# Substitutions in a nanobody against a RelE/ParE family toxin

## The starting design and how it sits

The target is a RelE/ParE family toxin from a gammaproteobacterium, the toxic half of a type II toxin-antitoxin pair. The binder is a nanobody, a single antibody domain that reaches its target mainly through three loops, CDR1, CDR2 and CDR3. Structures and outcomes alike are computed: a structure prediction model judges each interface, and nothing here is measured. Residues are numbered sequentially along each chain shown.

Target sequence: MGNQSTTIRITKTFDNTVDSAISHLALYTNEDDVIDRVIALINHFETHVLDNPYIYSRCIELTQLGVASVREFNYDGFRILYEVQKNRDDSLTIEVLLLLLQNQSIQNQLIEHCLLYK

Starting binder sequence: QVQLQESGGGLVQAGGSLRLSCKASGIKRLIRAWTWYRQAPGKERELVALIRLLGGPETVDSVKGRFTISRDNVQNTVYLEMNNLKPEDTAVYYCNAQAGYDGEDYWGQGTQVTVSS

Predicted complex (target, then binder):
């Protein structure tokens, strides 16, 4: 058990992917239910990564593209991509990058949210 | 229609405590962040504390260790626990909710906190 300080940071890109996932699923199901699922996803993710930032495996898709620093959490048909950064004082920062649906291509979502639309 | 309602303000003696609440209703988007601001007479509105949907609380140095922000994402409610209150904490306290980066900020009407010496 470490005494390391761990913080979570999110990006505008992550927020945009959350909005996109909700909007997409709301076309096919009750929006309030989708929001409840996202809240549960985020609460579960937060609890576990604050306890152990390295608990989830590296993202295989990105590792195959030469990016081995990104980890992937899967829950209830969602994927959260994140990185763990070790700070100068040995504290940890969890950088939360994207929320995806399991059937979405990481490459397409990077193009949509990071390269073309920010 | 969207409404943010603060409660819990009032008059308290220095060294006392108050707990502010702010409940959002009518918001159809996920609330990404809650912020408490305060405004003393003749001063500009200043940030006091912030908490995001994901991540821990952040407080400004002047209230660090005395004020604690927390949230209930299911109830769309944010709290500000204020301990060891000082006369300089006297202000109108406002809650703010952000629903997405390109969404609208929503503001409550404010609740008066008065700390007597």
């Amino acid at each position: 058990m470490g005494n390391q300080s761990t913080t979570i940071r999110i990006t505008k890109t992550f927020d945009n992917t959350v909005d996109s996932a909700i909007s997409h699923l709301a076309l096919y199901t009750n929006e309030d239910d989708v929001i409840d699922r996202v809240i549960a996803l985020i609460n579960h993710f937060e609890t576990h990564v604050l306890d152990n930032p390295y608990i989830y495996s590296r993202c295989i898709e990105l590792t195959q593209l030469g990016v081995a620093s990104v980890r992937e959490f899967n829950y209830d048909g969602f994927r959260i991509l994140y990185e763990v950064q070790k700070n100068r004082d040995d504290s940890l920062t969890i950088e939360v990058l994207l929320l995806l649906l399991q059937n979405q291509s990481i490459q397409n979502q990077l193009i949509e949210h990071c390269l073309l639309y920010k | 229609q969207v409404q943010l309602q603060e409660s819990g303000g009032g008059l308290v003696q220095a060294g006392g405590s108050l707990r502010l609440s702010c409940k959002a209703s009518g918001i159809k988007r996920l609330i990404r962040a809650w912020t408490w601001y305060r405004q003393a007479p003749g001063k500009e509105r200043e940030l006091v504390a912030l908490i995001r949907l994901l991540g821990g609380p952040e407080t400004v140095d002047s209230v660090k260790g005395r004020f604690t922000i927390s949230r209930d994402n299911v109830q769309n409610t944010v709290y500000l626990e204020m301990n060891n209150l000082k006369p300089e904490d006297t202000a109108v306290y406002y809650c703010n909710a952000q629903a997405g980066y390109d969404g609208e900020d929503y503001w409550g009407q404010g609740t008066q906190v008065t700390v007597s010496s």

The modelled site on the toxin combines a greasy surface, built from helix and strand residues such as Ile8, Ile10, Phe14, Ile22, Ile39 and Ile42, with acidic residues, chiefly Asp15, Asp19 and Glu46. In CDR1, binder Leu30 rests against target Ile22 and Ile39, while binder Arg32 forms a salt bridge with target Asp15. In CDR2, binder Arg52 lies against target Ile10, Leu53 against Ile42, and Leu54 against a cluster of Ile8, Ile10, Phe14, Ile42, Phe45, Glu46 and Val96. The backbone of binder Gly55 hydrogen-bonds to target Glu46, which also pairs with framework Arg71. In CDR3, binder Tyr101 sits against target Lys12.

Each trial below alters the running best, which at first is this starting design.

## Trial 1: Arg29→Tyr with Arg32→Tyr

Both substitutions fall in CDR1 and exchange a positive charge for an aromatic ring. Arg29 has no steady contact with the toxin; Arg32 holds the salt bridge to target Asp15.

Carrying Arg29→Tyr and Arg32→Tyr, the binder is predicted to be impaired in binding relative to the running best, which stays as it was. Neither tyrosine is placed with confidence. A likely factor is the lost charge at position 32, since tyrosine cannot form a salt bridge with an aspartate, but the paired change leaves the two effects unseparated.

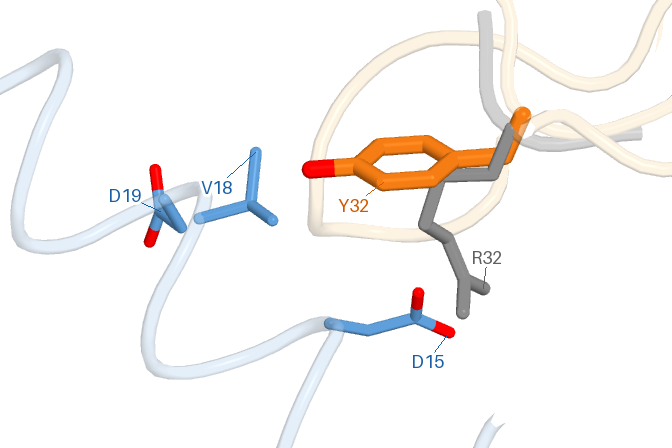
Arg32→Tyr, with the old side chain in gray, the new one in orange and target residues Asp15, Val18 and Asp19 in blue. Throughout, dashed lines are the polar contacts of just the one model drawn; the text goes by what most predictions agree on, which may be fewer bonds.

## Trial 2: Arg32→Gly

This substitution takes position 32 alone, removing the side chain that pairs with target Asp15 and leaving Arg29 in place.

With Arg32→Gly, the overall complex is predicted to be more loosely bound, and the substitution is not kept. The model gives no dependable placement for the altered loop position. Glycine has no side chain with which to answer the aspartate's negative charge, which probably accounts for at least part of the loss.

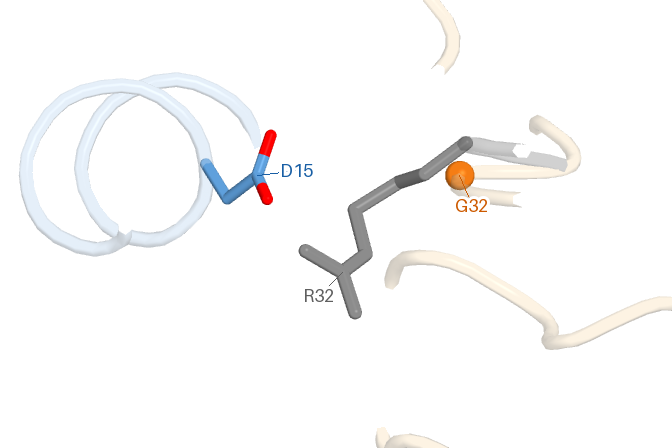
Arg32→Gly beside target residue Asp15.

## Trial 3: Arg32→Glu

Here the side chain at position 32 stays long and charged, but its sign flips from positive to negative. The arginine it replaces forms the salt bridge with target Asp15.

Should Arg32→Glu be made, recognition of the toxin is predicted to deteriorate, so arginine remains. The glutamate's position is uncertain in the model. Like charges repel, and a glutamate facing an aspartate is a plausible source of the penalty.

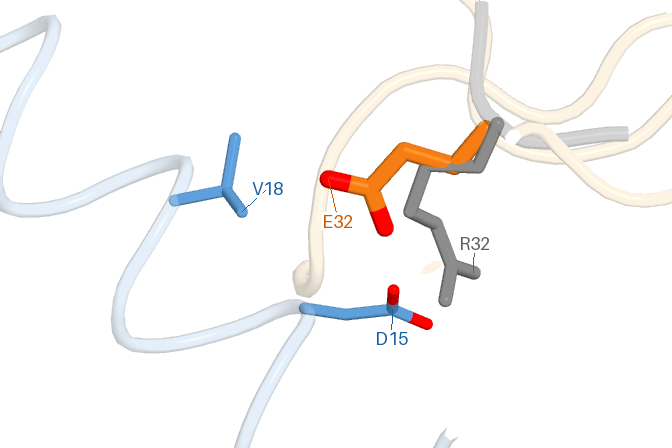
Arg32→Glu near target residues Asp15 and Val18.

## Trial 4: Gly55→Tyr

Attention moves to CDR2. Gly55 has no side chain and meets the toxin through its backbone, which hydrogen-bonds to target Glu46. Tyrosine puts a large aromatic group at this point.

The Gly55→Tyr variant shows reduced predicted binding to the target, and the running best is unchanged. The model no longer settles on a trustworthy arrangement at position 55. A bulky ring may be hard to fit where the binder's backbone lies so close to the toxin.

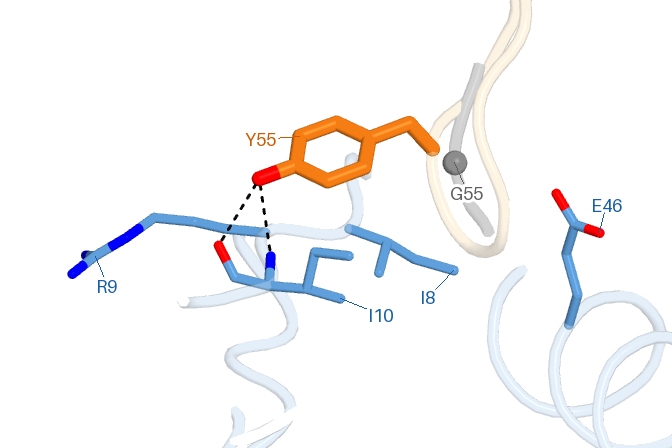
Gly55→Tyr near target residues Ile8, Arg9, Ile10 and Glu46.

## Trial 5: Gly55→Ala

Alanine is the smallest step away from glycine, adding a single methyl group. The contact in question is the same backbone hydrogen bond to target Glu46.

Carrying Gly55→Ala, the binder is again predicted to be impaired in binding relative to the running best, and glycine is retained. No contact can be read with assurance for the alanine. Since even a methyl group is disfavored, the site seems to have little tolerance for any side chain, though the contacts alone do not prove this.

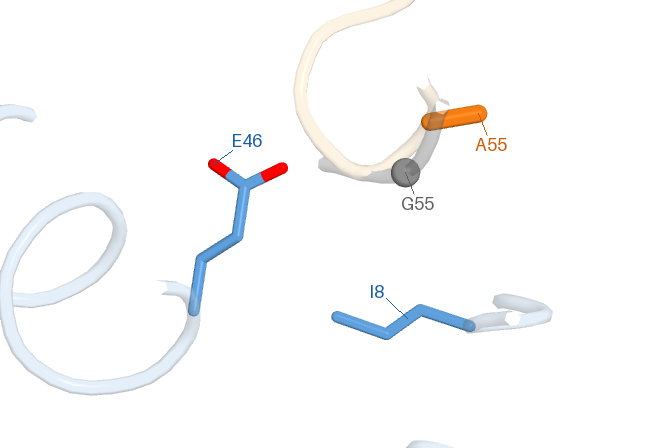
Gly55→Ala near target residues Ile8 and Glu46.

## Trial 6: Leu30→Phe

Leu30, in CDR1, lies against target Ile22 and Ile39 on the toxin's helices. Phenylalanine keeps the position hydrophobic but replaces a branched chain with a larger, flat ring.

With Leu30→Phe, the overall complex is predicted to be more loosely bound, and leucine stays. The ring is not positioned reliably. Greasiness is preserved, so the difference more likely lies in size and shape.

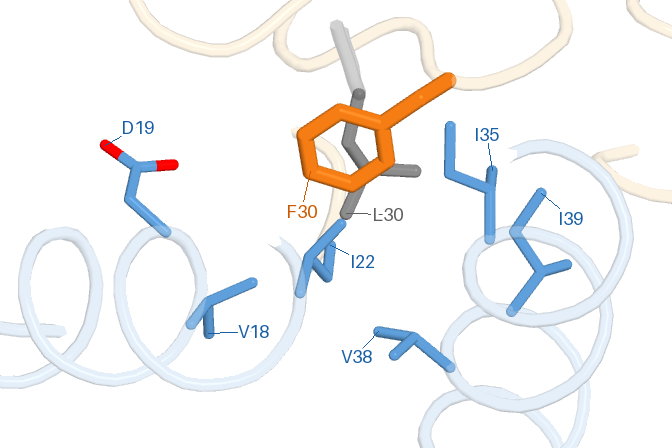
Leu30→Phe among target residues Val18, Asp19, Ile22, Ile35, Val38 and Ile39.

## Trial 7: Leu53→Ile

Leu53, in CDR2, rests against target Ile42. Isoleucine has the same number of carbons and the same hydrophobic character, with its branch moved nearer the backbone.

Should Leu53→Ile be made, recognition of the toxin is predicted to improve. The substitution is carried forward, and the design with Ile53 becomes the running best. Ile53 keeps the contact with target Ile42, while binder Tyr101, in CDR3, now also touches target Asp19. The altered branching may suit the site slightly better, but the contacts at position 53 itself do not distinguish the two residues.

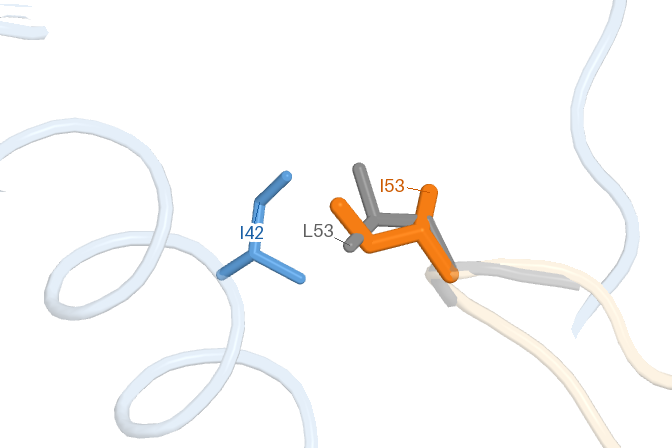
Leu53→Ile beside target residue Ile42.

## Trial 8: Leu30→Ile

The same kind of exchange, leucine for isoleucine, is now made in CDR1. Leu30 still lies against target Ile22 and Ile39.

The Leu30→Ile variant shows reduced predicted binding to the target, so Leu30 is kept. Ile30 touches the same two isoleucines, yet binder Arg32 loses a salt bridge to target Asp19 that the running best has. That lost charge pairing offers a reasonable explanation; the contacts of residue 30 itself do not.

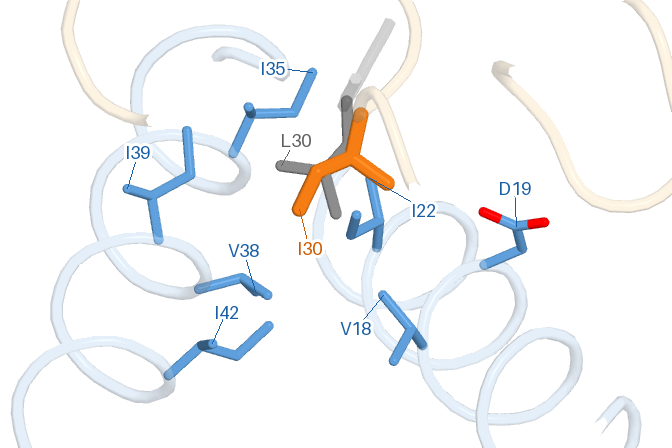
Leu30→Ile among target residues Val18, Asp19, Ile22, Ile35, Val38, Ile39 and Ile42.

## Trial 9: Gly55→Thr

Threonine brings a small, branched, polar side chain to position 55, where the glycine backbone hydrogen-bonds to target Glu46.

Carrying Gly55→Thr, the binder is predicted to be severely impaired in binding relative to the running best, which keeps its glycine. The model offers no secure pose for the threonine. Its polar group evidently does not compensate for the added bulk, which is the likelier problem.

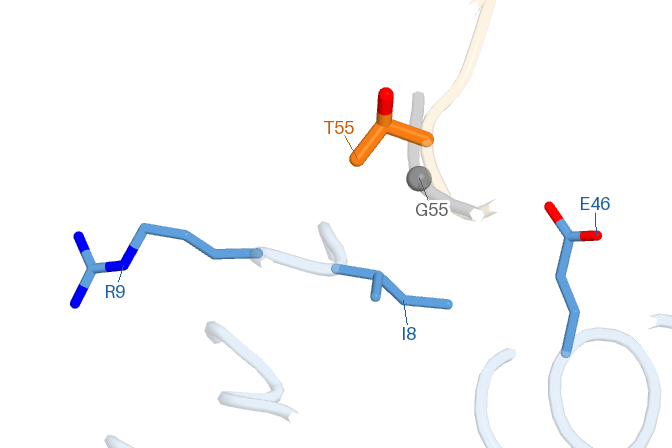
Gly55→Thr near target residues Ile8, Arg9 and Glu46.

## Trial 10: Leu54→Phe with Gly55→Lys

Two neighboring CDR2 positions change together. Leu54 sits in the cluster of target Ile8, Ile10, Phe14, Ile42, Phe45, Glu46 and Val96; Gly55 supplies the backbone hydrogen bond to target Glu46. The pair becomes an aromatic ring followed by a long, positively charged chain.

With Leu54→Phe and Gly55→Lys, the overall complex is predicted to be far more loosely bound, and neither substitution is kept. Both new residues lack a dependable placement. Extra bulk at either position could be responsible, and the trial cannot say which. Lysine's charge, opposite to that of Glu46, does not rescue the pair.

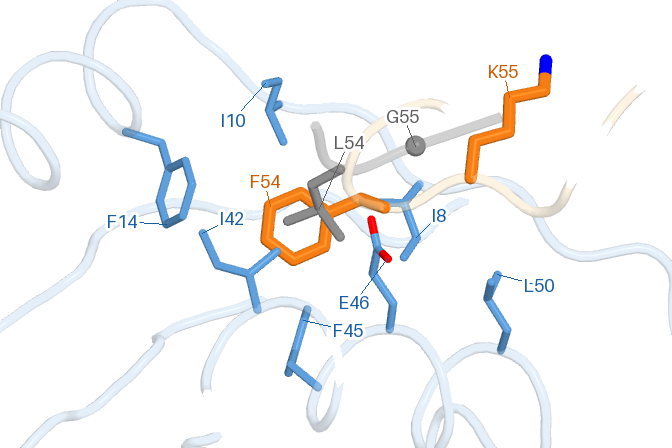
Leu54→Phe and Gly55→Lys among target residues Ile8, Ile10, Phe14, Ile42, Phe45, Glu46 and Leu50.

## Trial 11: Leu30→Val

Valine at position 30 stays hydrophobic but is one carbon shorter than leucine. The old side chain lies against target Ile22 and Ile39.

Should Leu30→Val be made, recognition of the toxin is predicted to deteriorate sharply, and leucine remains. Where the valine would sit is left unclear. A smaller side chain has less surface to offer the target's isoleucines, which may explain the drop.

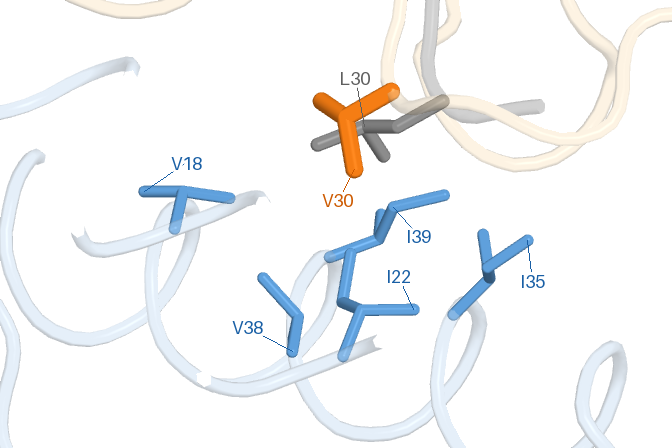
Leu30→Val among target residues Val18, Ile22, Ile35, Val38 and Ile39.

## Trial 12: Arg29→Gly with Tyr101→Ala

One substitution falls in CDR1 and one in CDR3, and both trim a large side chain. Arg29 makes only marginal contact with target Ile35. Tyr101 rests against target Asn16 and Asp19.

The Arg29→Gly, Tyr101→Ala variant shows improved predicted binding to the target. Both substitutions are carried forward into a new running best. Gly29 grazes target Glu31 and Ile35, and Ala101 still touches Asp19 but no longer Asn16. The contact list gives no clear reason for a gain. It may be that neither large side chain was contributing much, and the two effects cannot be told apart.

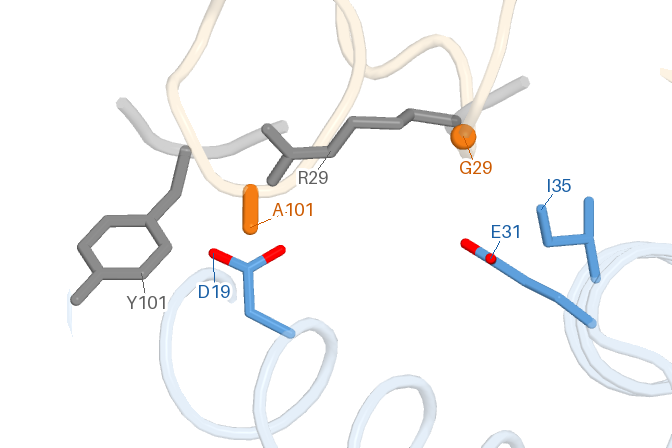
Arg29→Gly and Tyr101→Ala near target residues Asp19, Glu31 and Ile35, with the old binder laid onto the new pose.

## Trial 13: Gln98→Arg

Gln98, in CDR3, has no steady contact with the toxin. Arginine lengthens the side chain and adds a positive charge.

Carrying Gln98→Arg, the binder is predicted to be improved in binding relative to the running best, and it takes that place with Arg98 included. The new arginine makes no steady contact either. The contacts therefore do not explain the gain, and it is best left as an unexplained prediction.

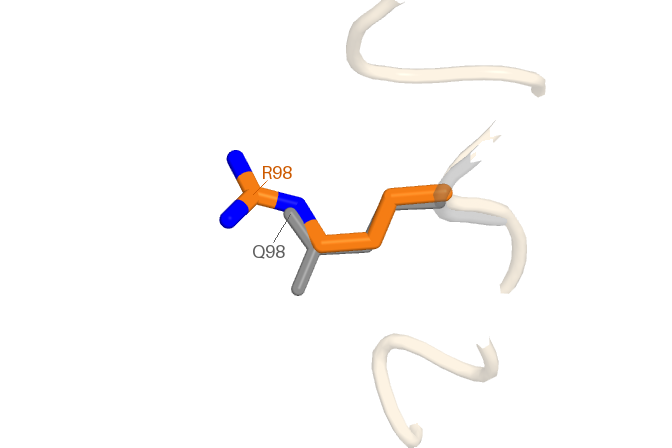
Gln98→Arg in CDR3, with no target residue close enough to be drawn.

## Trial 14: Leu30→Asn with Leu54→Gly

Two leucines are replaced at once. Leu30 now lies against target Ile22, Ile35 and Ile39; Leu54 occupies its cluster from Ile8 to Val96. Asparagine is polar, and glycine has no side chain.

With Leu30→Asn and Leu54→Gly, the overall complex is predicted to be much more loosely bound, and both leucines stay. Neither replacement is confidently located. Each removes hydrophobic surface facing a greasy part of the toxin, a probable cause of the loss, though its division between the two is unknown.

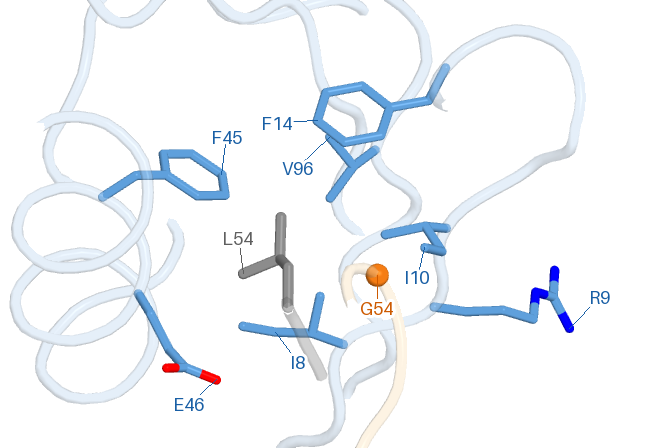
Leu54→Gly among target residues Ile8, Arg9, Ile10, Phe14, Phe45, Glu46 and Val96, with the variant laid onto the earlier design's pose.

## Trial 15: Leu54→Gln

Now position 54 changes alone. Glutamine is somewhat longer than leucine and ends in a polar amide, and it enters the cluster of target Ile8, Ile10, Phe14, Ile42, Phe45, Glu46 and Val96.

Should Leu54→Gln be made, recognition of the toxin is predicted to deteriorate greatly, and leucine is retained. The model cannot fix the glutamine in place. A polar group among mostly hydrophobic neighbors is the natural suspect.

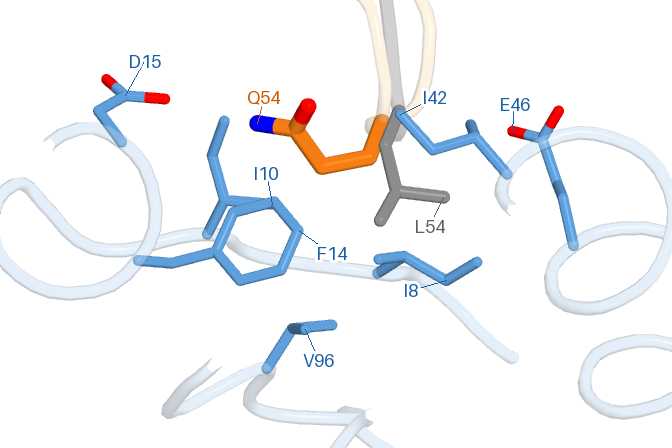
Leu54→Gln among target residues Ile8, Ile10, Phe14, Asp15, Ile42, Glu46 and Val96, with the variant laid onto the earlier design's pose.

## Trial 16: Arg52→Lys

Arg52, in CDR2, lies against target Ile10. Lysine keeps the positive charge and much of the length.

The Arg52→Lys variant shows essentially unchanged predicted binding to the target. With no advantage to carry forward, the running best keeps arginine. Lys52 rests against the same Ile10, and the flexible carbon chain common to both residues probably serves equally well there.

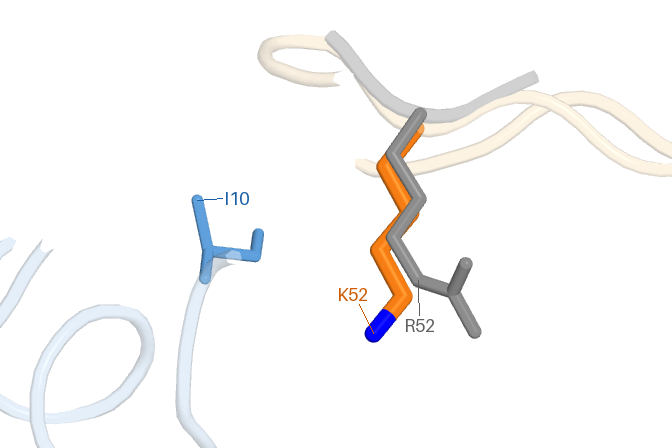
Arg52→Lys beside target residue Ile10.

## Trial 17: Arg32→Thr

In the running best, Arg32 forms salt bridges with both target Asp15 and target Asp19. Threonine is short, polar and uncharged.

Carrying Arg32→Thr, the binder is predicted to be severely impaired in binding relative to the running best, so arginine stays. Thr32 makes no steady contact with the toxin, and binder Ala101 also loses its contact with Asp19. Without a positive charge, the two aspartates are left unpaired by this residue, which is the likeliest reason.

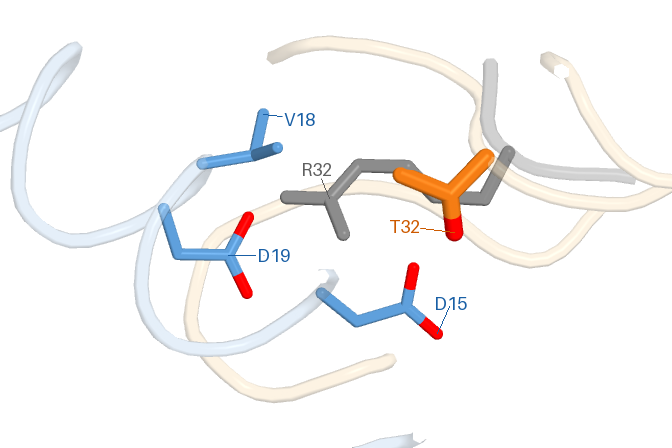
Arg32→Thr near target residues Asp15, Val18 and Asp19.

## Trial 18: Leu54→Lys

Lysine brings a long chain with a positive charge into the cluster that Leu54 occupies, where most neighbors are hydrophobic and one, target Glu46, is acidic.

With Leu54→Lys, the overall complex is predicted to be far more loosely bound, and the running best stands. The lysine has no well-defined position. The nearby glutamate does not appear to repay the cost of placing a charge among greasy side chains.

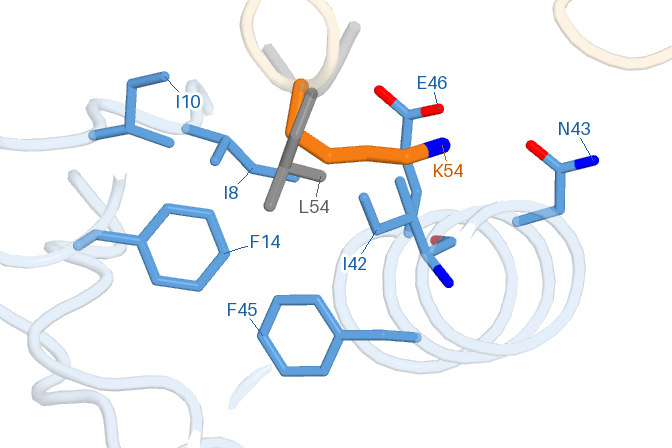
Leu54→Lys among target residues Ile8, Ile10, Phe14, Ile42, Asn43, Phe45 and Glu46, with the variant laid onto the earlier design's pose.

## The final design

The overall best is the design reached in Trial 13. It carries Arg29→Gly, Leu53→Ile, Gln98→Arg and Tyr101→Ala, and it is predicted to bind much better than the starting design. Confidence in its modelled interface is moderate.

Final binder sequence: QVQLQESGGGLVQAGGSLRLSCKASGIKGLIRAWTWYRQAPGKERELVALIRILGGPETVDSVKGRFTISRDNVQNTVYLEMNNLKPEDTAVYYCNARAGADGEDYWGQGTQVTVSS

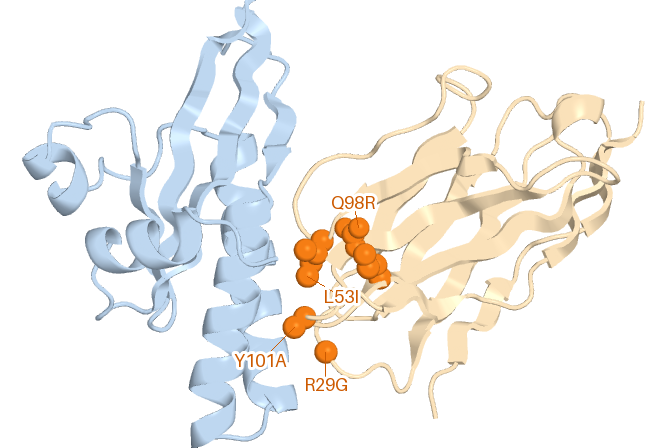
The whole final complex, with the target in pale blue, the binder in pale orange and the side chains that differ from the start as orange spheres.

## What this target wants from a binder

The predictions favor a leucine at position 54, set among target Ile8, Ile10, Phe14, Ile42, Phe45, Glu46 and Val96. Glutamine and lysine each fail there alone, which argues against polar or charged replacements. Phenylalanine and glycine also fare badly, but only alongside a second change.

Position 30 favors leucine in particular, facing target Ile22, Ile35 and Ile39. Phenylalanine, isoleucine and valine are all disfavored, so being hydrophobic is not enough. Asparagine was tried only together with a change at position 54.

Position 32 favors arginine, whose positive charge answers target Asp15 and Asp19. Glycine, glutamate and threonine each weaken the predicted complex, and tyrosine does so in a paired change. Uncharged and negative side chains are best avoided here.

Position 55 favors glycine, whose backbone hydrogen-bonds to target Glu46. Alanine, threonine and tyrosine are all disfavored, as is lysine in a paired change, so side chains of any kind look risky.

Other positions give more room. Isoleucine is preferred to leucine at 53, against target Ile42, and arginine and lysine are interchangeable at 52, against Ile10. Small residues at 29 and 101 are favored as a pair, with their separate shares unknown, and arginine at 98 is favored for reasons the contacts do not show. Framework Arg71 and Asn73, modelled as pairing with target Glu46 and hydrogen-bonding to target Asn43, were never varied, so their importance remains untested.